Interviewer: A phenylalanine sits in a loop of our target, a bacterial methylated-DNA--[protein]-cysteine S-methyltransferase, offering an aromatic ring to a potential partner. The target's sequence is: MNQKLTFNRRCYRLLSQVPAGRVTTYKALAEALGTKAYRAVGRAMNQNPNPIQVPCHRVVNADGHLGGYAFGLERKQQLLEAEGLEIRSGKIQDFKSKLHPLV

The starting minibinder, 76 residues long, is: QRRRLSAAERRRLVDRLARAVDDERGARAVSQALFALPDDEAFLRELREALRRRGSEYAANQAREAEYFIDLRRRQ

What kind of evidence do we have?

Designer: Every structure and binding effect here is computed, and none is measured. Each mutant is compared with the incumbent, the best design so far.

Interviewer: What does F35Y+R64F+E65I do to the binder?

Designer: Phe35 is in helix 2, Arg64 and Glu65 in helix 4. The starting design has no reliable placement on the target, so their contacts are unknown. Computed binding goes down, and the mutant offers no dependable structure to explain why.

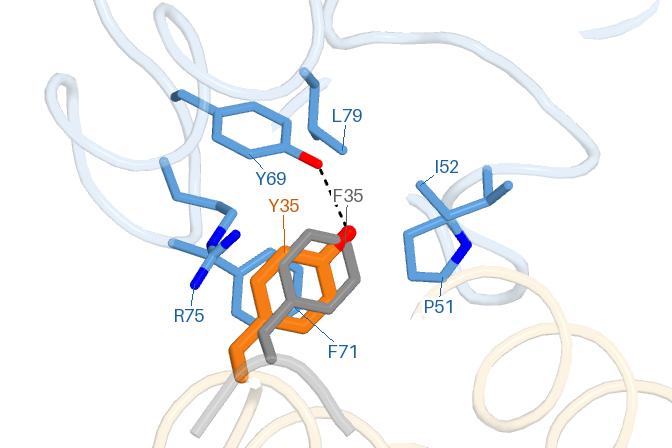
F35Y, with the old side chain gray and the new one orange, is shown with target residues in blue, including Pro51, Phe71 and Arg75. Only one of the repeated predictions is pictured each time, with dashes for its possible hydrogen bonds; only those that persist from model to model count as bonds in the text.

Interviewer: And S31A+Y68V?

Designer: These remove a hydroxyl from helix 2 and an aromatic ring from helix 4, again with no known contacts. The predicted effect is negative, and the placement stays uncertain.

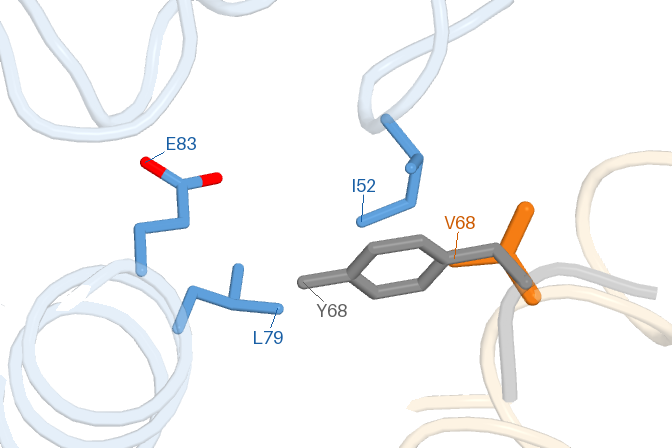
Y68V is shown with target Ile52, Leu79 and Glu83.

Interviewer: What about L34I+P38A+E67Q?

Designer: They alter helix 2, a loop and helix 4, respectively. Computed binding goes up, making this the incumbent, and a credible complex emerges. Ala38 grazes target Arg75, while Ile34 and Gln67 make no consistent contact. Removing proline may let the loop settle differently, but no substitution can be credited alone.

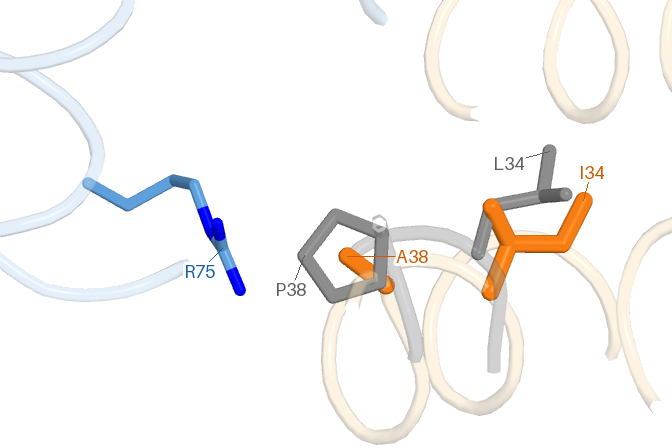
P38A and L34I are shown with target Arg75.

Interviewer: From there, how does F35Y+A38G+R64L fare?

Designer: Binder Phe35 nestles among target Pro51, Ile52, Tyr69, Phe71 and Arg75, and its backbone hydrogen-bonds to that arginine. Ala38 brushes the same arginine, and Arg64 brushes target Gln53. The combination is predicted to impair binding severely, leaving no reliable pose. A hydroxyl may fit poorly in that largely nonpolar niche, or glycine may loosen the loop.

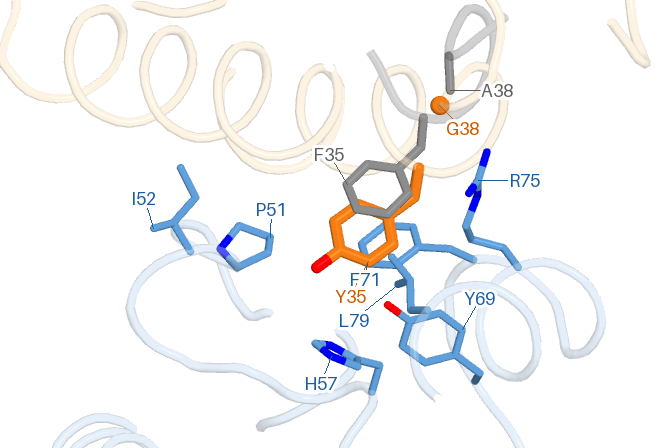
F35Y and A38G are shown with target residues including Pro51, Tyr69, Phe71 and Arg75.

Interviewer: What happens with F69P alone?

Designer: Binder Phe69, in helix 4, rests against target Ile52, Arg75 and Leu79. Computed binding goes down sharply, and the complex becomes uncertain. Proline removes the aromatic surface and lacks the backbone hydrogen a helix uses, so both packing and shape probably suffer.

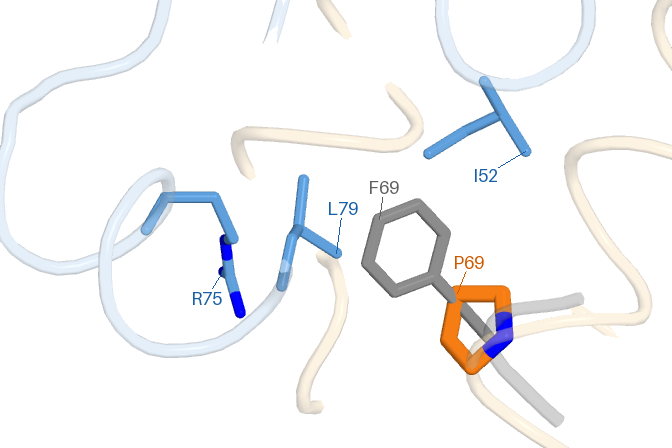
F69P is laid onto the earlier design's pose beside target Ile52, Arg75 and Leu79.

Interviewer: And R64S+Y68L?

Designer: Arg64 only skims target Gln53, whereas Tyr68 lies against target Ile52 and Leu79. The predicted effect is strongly negative, with no trustworthy placement. Lost ring packing could contribute, as could serine's weak preference for helices.

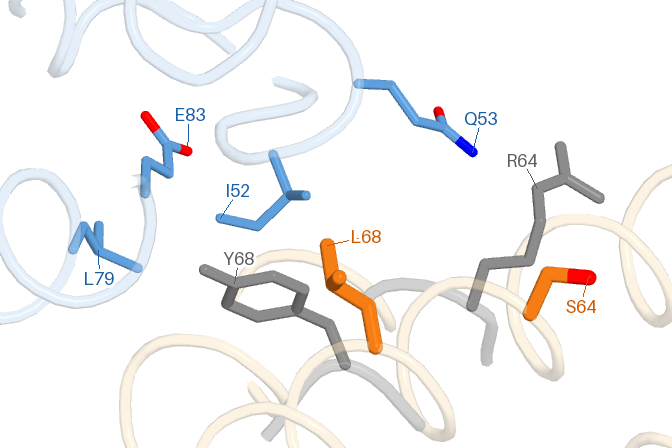
Y68L and R64S are shown with target Ile52, Gln53 and Leu79.

Interviewer: What does F69W do?

Designer: It enlarges the ring that meets target Ile52, Arg75 and Leu79. Computed binding goes up greatly, and this becomes the incumbent. Trp69 contacts target Ile52, Gln78 and Leu79. Elsewhere, binder Ser31 and Gln32 now meet target Phe71, and binder Asp39 forms a salt bridge with target Arg75. The broader ring probably covers this patch better and helps seat the rest of the binder.

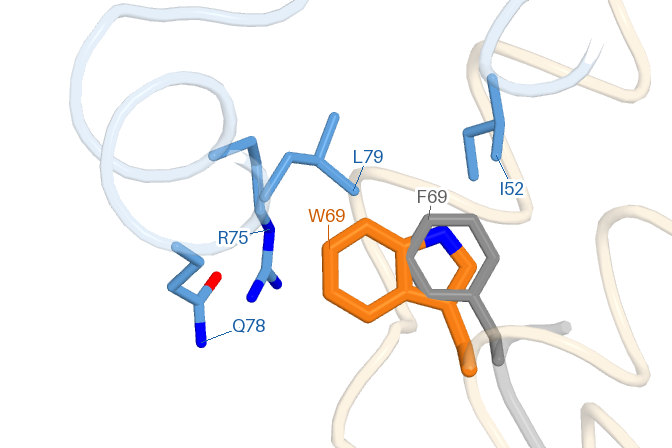
F69W is shown with target Ile52, Arg75, Gln78 and Leu79.

Interviewer: How about A27V+Q32M, both in helix 2?

Designer: Ala27 has no regular partner, and Gln32 leans on target Phe71. The pair is predicted to impair binding greatly, and no clear pose remains. Branched valine may strain the helix, or glutamine's polar tip may matter.

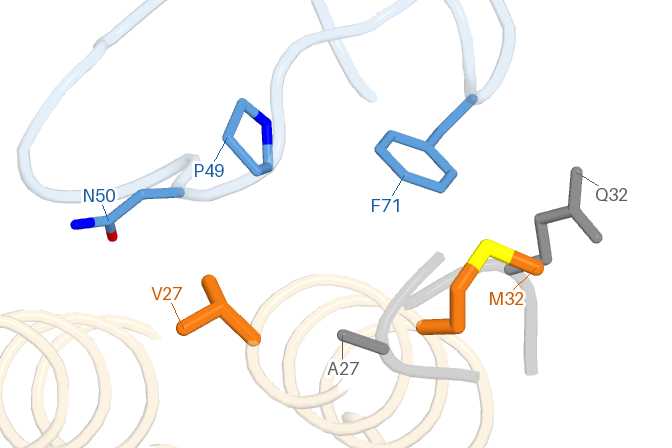
Q32M and A27V are shown with target Pro49, Asn50 and Phe71.

Interviewer: And Q32L+E65Y?

Designer: Gln32 has that same contact, while Glu65 lightly touches target Pro51 and Ile52. Computed binding goes far down, with no dependable complex. Both mutants that make position 32 hydrophobic fare badly, hinting that glutamine suits it, though neither isolates the change.

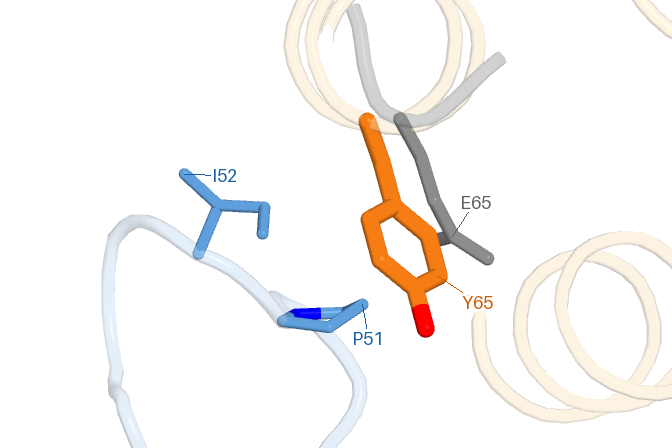
E65Y is shown with target Pro51 and Ile52.

Interviewer: What comes of R28T+A38H?

Designer: Arg28, in helix 2, just reaches target Asn46 and Gln47, and Ala38 just reaches target Arg75. There is a large negative predicted effect, and the placement is unresolved. Such light contacts explain little, although histidine might crowd the loop.

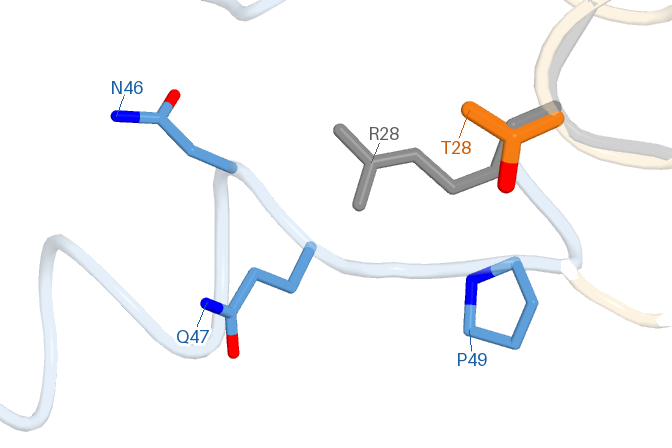
R28T is laid onto the earlier design's pose beside target Asn46, Gln47 and Pro49.

Interviewer: And R64Q by itself?

Designer: It removes a positive charge that grazes target Gln53. Computed binding is essentially unchanged, so the incumbent stays. Gln64 makes the same glancing contact, suggesting that the charge contributes little.

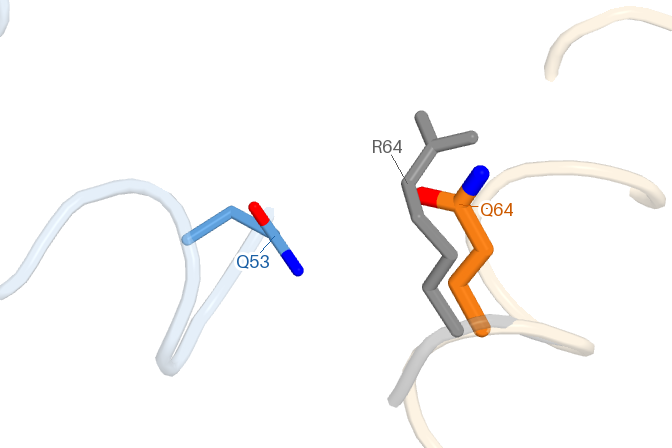
R64Q is shown with target Gln53.

Interviewer: What about E24D+Y68V?

Designer: Glu24, in helix 2, sits against target Pro49, and Tyr68 against target Ile52 and Leu79. Shortening both is predicted to improve binding, and both substitutions carry forward. Asp24 keeps Pro49, and Val68 keeps only Ile52. Binder Phe35 now reaches target Leu79, and binder Arg28 settles against target Gln47. Smaller side chains may allow a closer fit. Y68V also appears in an earlier losing mutant, so its companions or the background seem to matter.

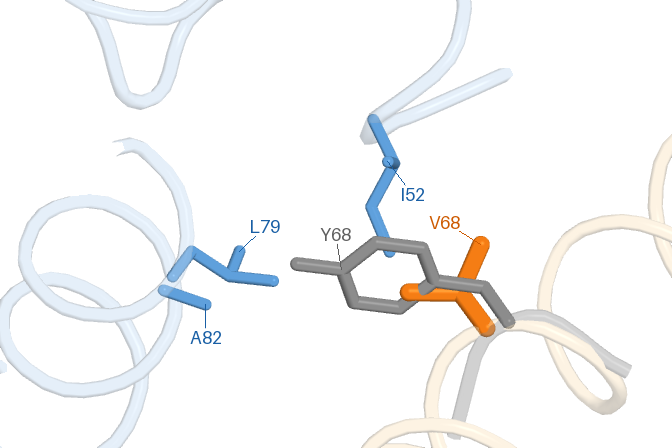
Y68V is shown with target Ile52, Leu79 and Ala82.

Interviewer: How does F35L+R64K compare?

Designer: Phe35 occupies its niche, now including target Leu79, and Arg64 still skims target Gln53. Computed binding goes down steeply, without a convincing pose. Since position 64 tolerates glutamine, losing the aromatic ring is the likelier cause.

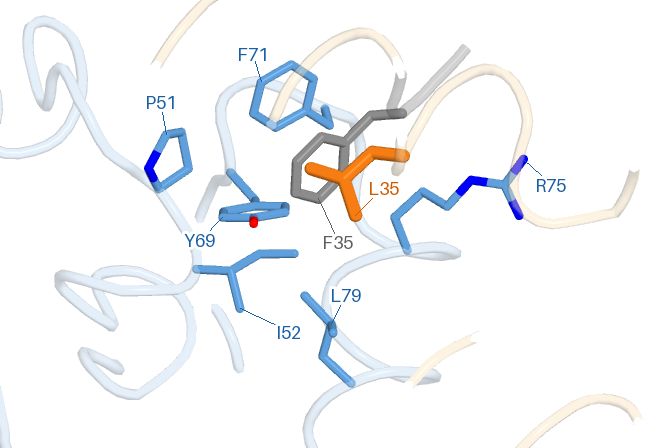
F35L is shown with target Pro51, Ile52, Tyr69, Phe71, Arg75 and Leu79.

Interviewer: And D24E+R28K+N61H?

Designer: Asp24 meets target Pro49, Arg28 meets target Gln47 and Pro49, and Asn61, in helix 4, meets target Asn50. The predicted effect is strongly negative, and the binder cannot be placed reliably. Positions 24 and 28 keep their charges, so shape along this stretch may be what counts.

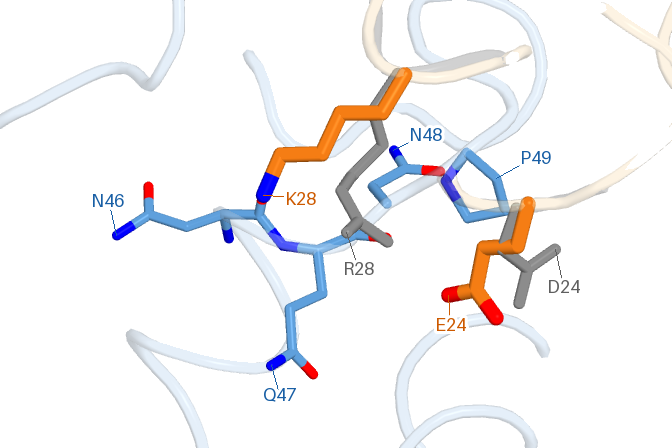
R28K and D24E are laid onto the earlier design's pose beside target Asn46, Gln47, Asn48 and Pro49.

Interviewer: What does R28F+A29D+S31A do?

Designer: Arg28 lies along target Gln47 and Pro49, Ser31 touches target Pro51 and Phe71, and Ala29 has no stable contact. Computed binding goes down. Phe28 meets target Asn46, Gln47 and Phe71 but leaves Pro49, Ala31 keeps serine's partners, and Asp29 finds none. Binder Arg2 also comes near target Arg75, so repulsion may contribute.

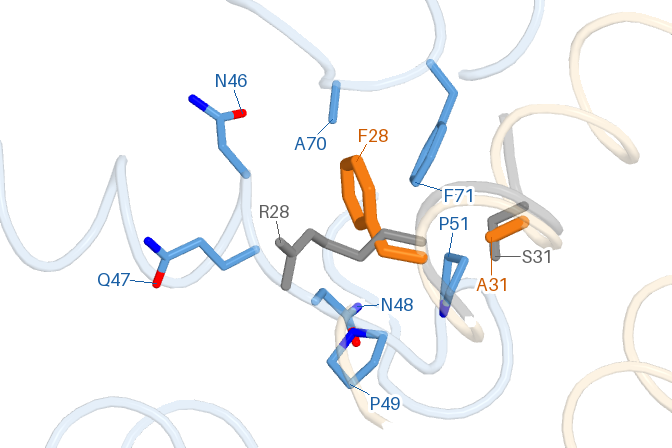
R28F and S31A are shown with target residues including Gln47, Pro49, Pro51 and Phe71.

Interviewer: And A60R+E65L, in helix 4?

Designer: Ala60 makes no lasting contact, and Glu65 now rests on target Pro51. This is predicted to impair binding. Arg60 gains no partner, while Leu65 touches target Pro51 and Ile52, and binder Trp69 loses Ile52. Leucine may be competing with tryptophan for that surface.

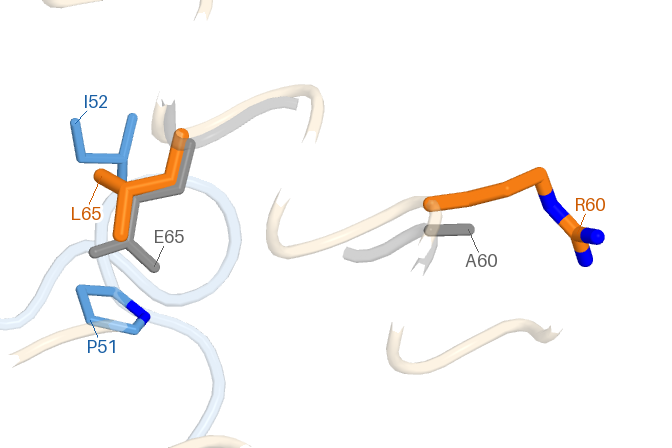
E65L and A60R are shown with target Pro51 and Ile52.

Interviewer: What about A8R+E65L+V68Y?

Designer: Ala8, in helix 1, has no steady partner, Glu65 meets target Pro51, and Val68 meets target Ile52. The predicted effect is negative. Arg8 stays unengaged, and Tyr68 regains target Leu79. Again Leu65 adds Ile52 while Trp69 loses it, which supports the competition idea without proving it.

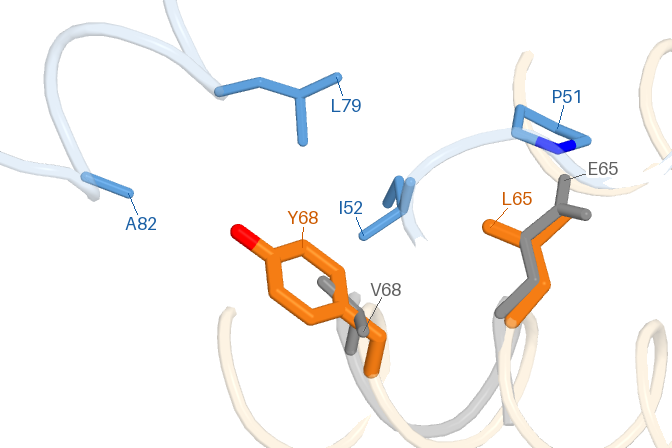
V68Y and E65L are shown with target Pro51, Ile52, Leu79 and Ala82.

Interviewer: How does R28Q+F35Y+V68R fare?

Designer: Arg28 contacts target Gln47 and Pro49, Phe35 fills its niche, and Val68 covers target Ile52. Computed binding goes down heavily, and no credible pose survives. Putting a hydroxyl and a charge against nonpolar surfaces may be costly, though the causes cannot be separated.

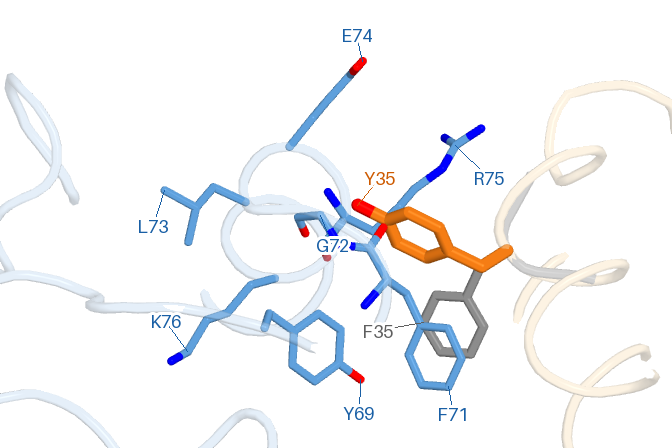
F35Y is laid onto the earlier design's pose beside target residues including Tyr69, Phe71 and Arg75.

Interviewer: Which design comes out best?

Designer: The one carrying E24D+L34I+P38A+E67Q+Y68V+F69W. Its predicted binding is far better than the start's, and its interface is confidently modelled. Its sequence is: QRRRLSAAERRRLVDRLARAVDDDRGARAVSQAIFALADDEAFLRELREALRRRGSEYAANQAREAQVWIDLRRRQ

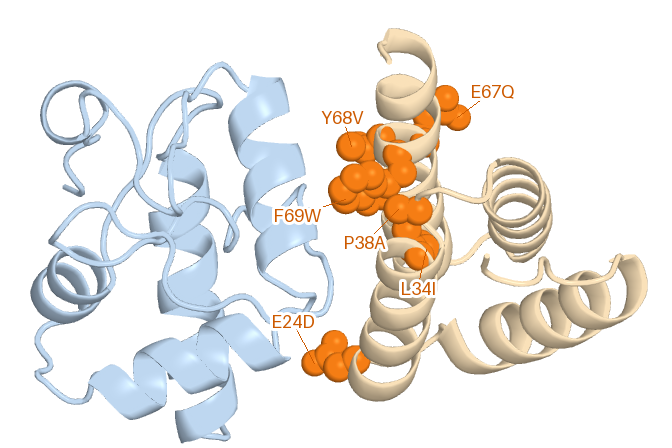
The final complex shows the target in pale blue and the binder in pale orange, with side chains that differ from the start as orange spheres.

Interviewer: So what does this target want from a binder?

Designer: The predictions favor two aromatic anchors: Phe35 among target Pro51, Ile52, Tyr69, Phe71, Arg75 and Leu79, and Trp69 across target Ile52, Arg75, Gln78 and Leu79. Only the tryptophan's benefit is isolated by a single substitution. Beside it, nonpolar Val68 and Leu72 cover target Ile52 and Ala82, respectively.

Around the anchors, they favor polar side chains. Binder Asp24 and Arg28 lie against target Pro49, Ser31 and Gln32 against target Phe71, Asn61 against target Asn50, and Glu65 against target Pro51. Binder Gln62 hydrogen-bonds to the backbone of Pro49, and binder Asp39 pairs with target Arg75.

They disfavor proline at binder position 69. Less certainly, because those substitutions come in combinations, they argue against replacing Phe35 or Arg28, making position 32 or 65 hydrophobic, and bringing positive charge near target Arg75.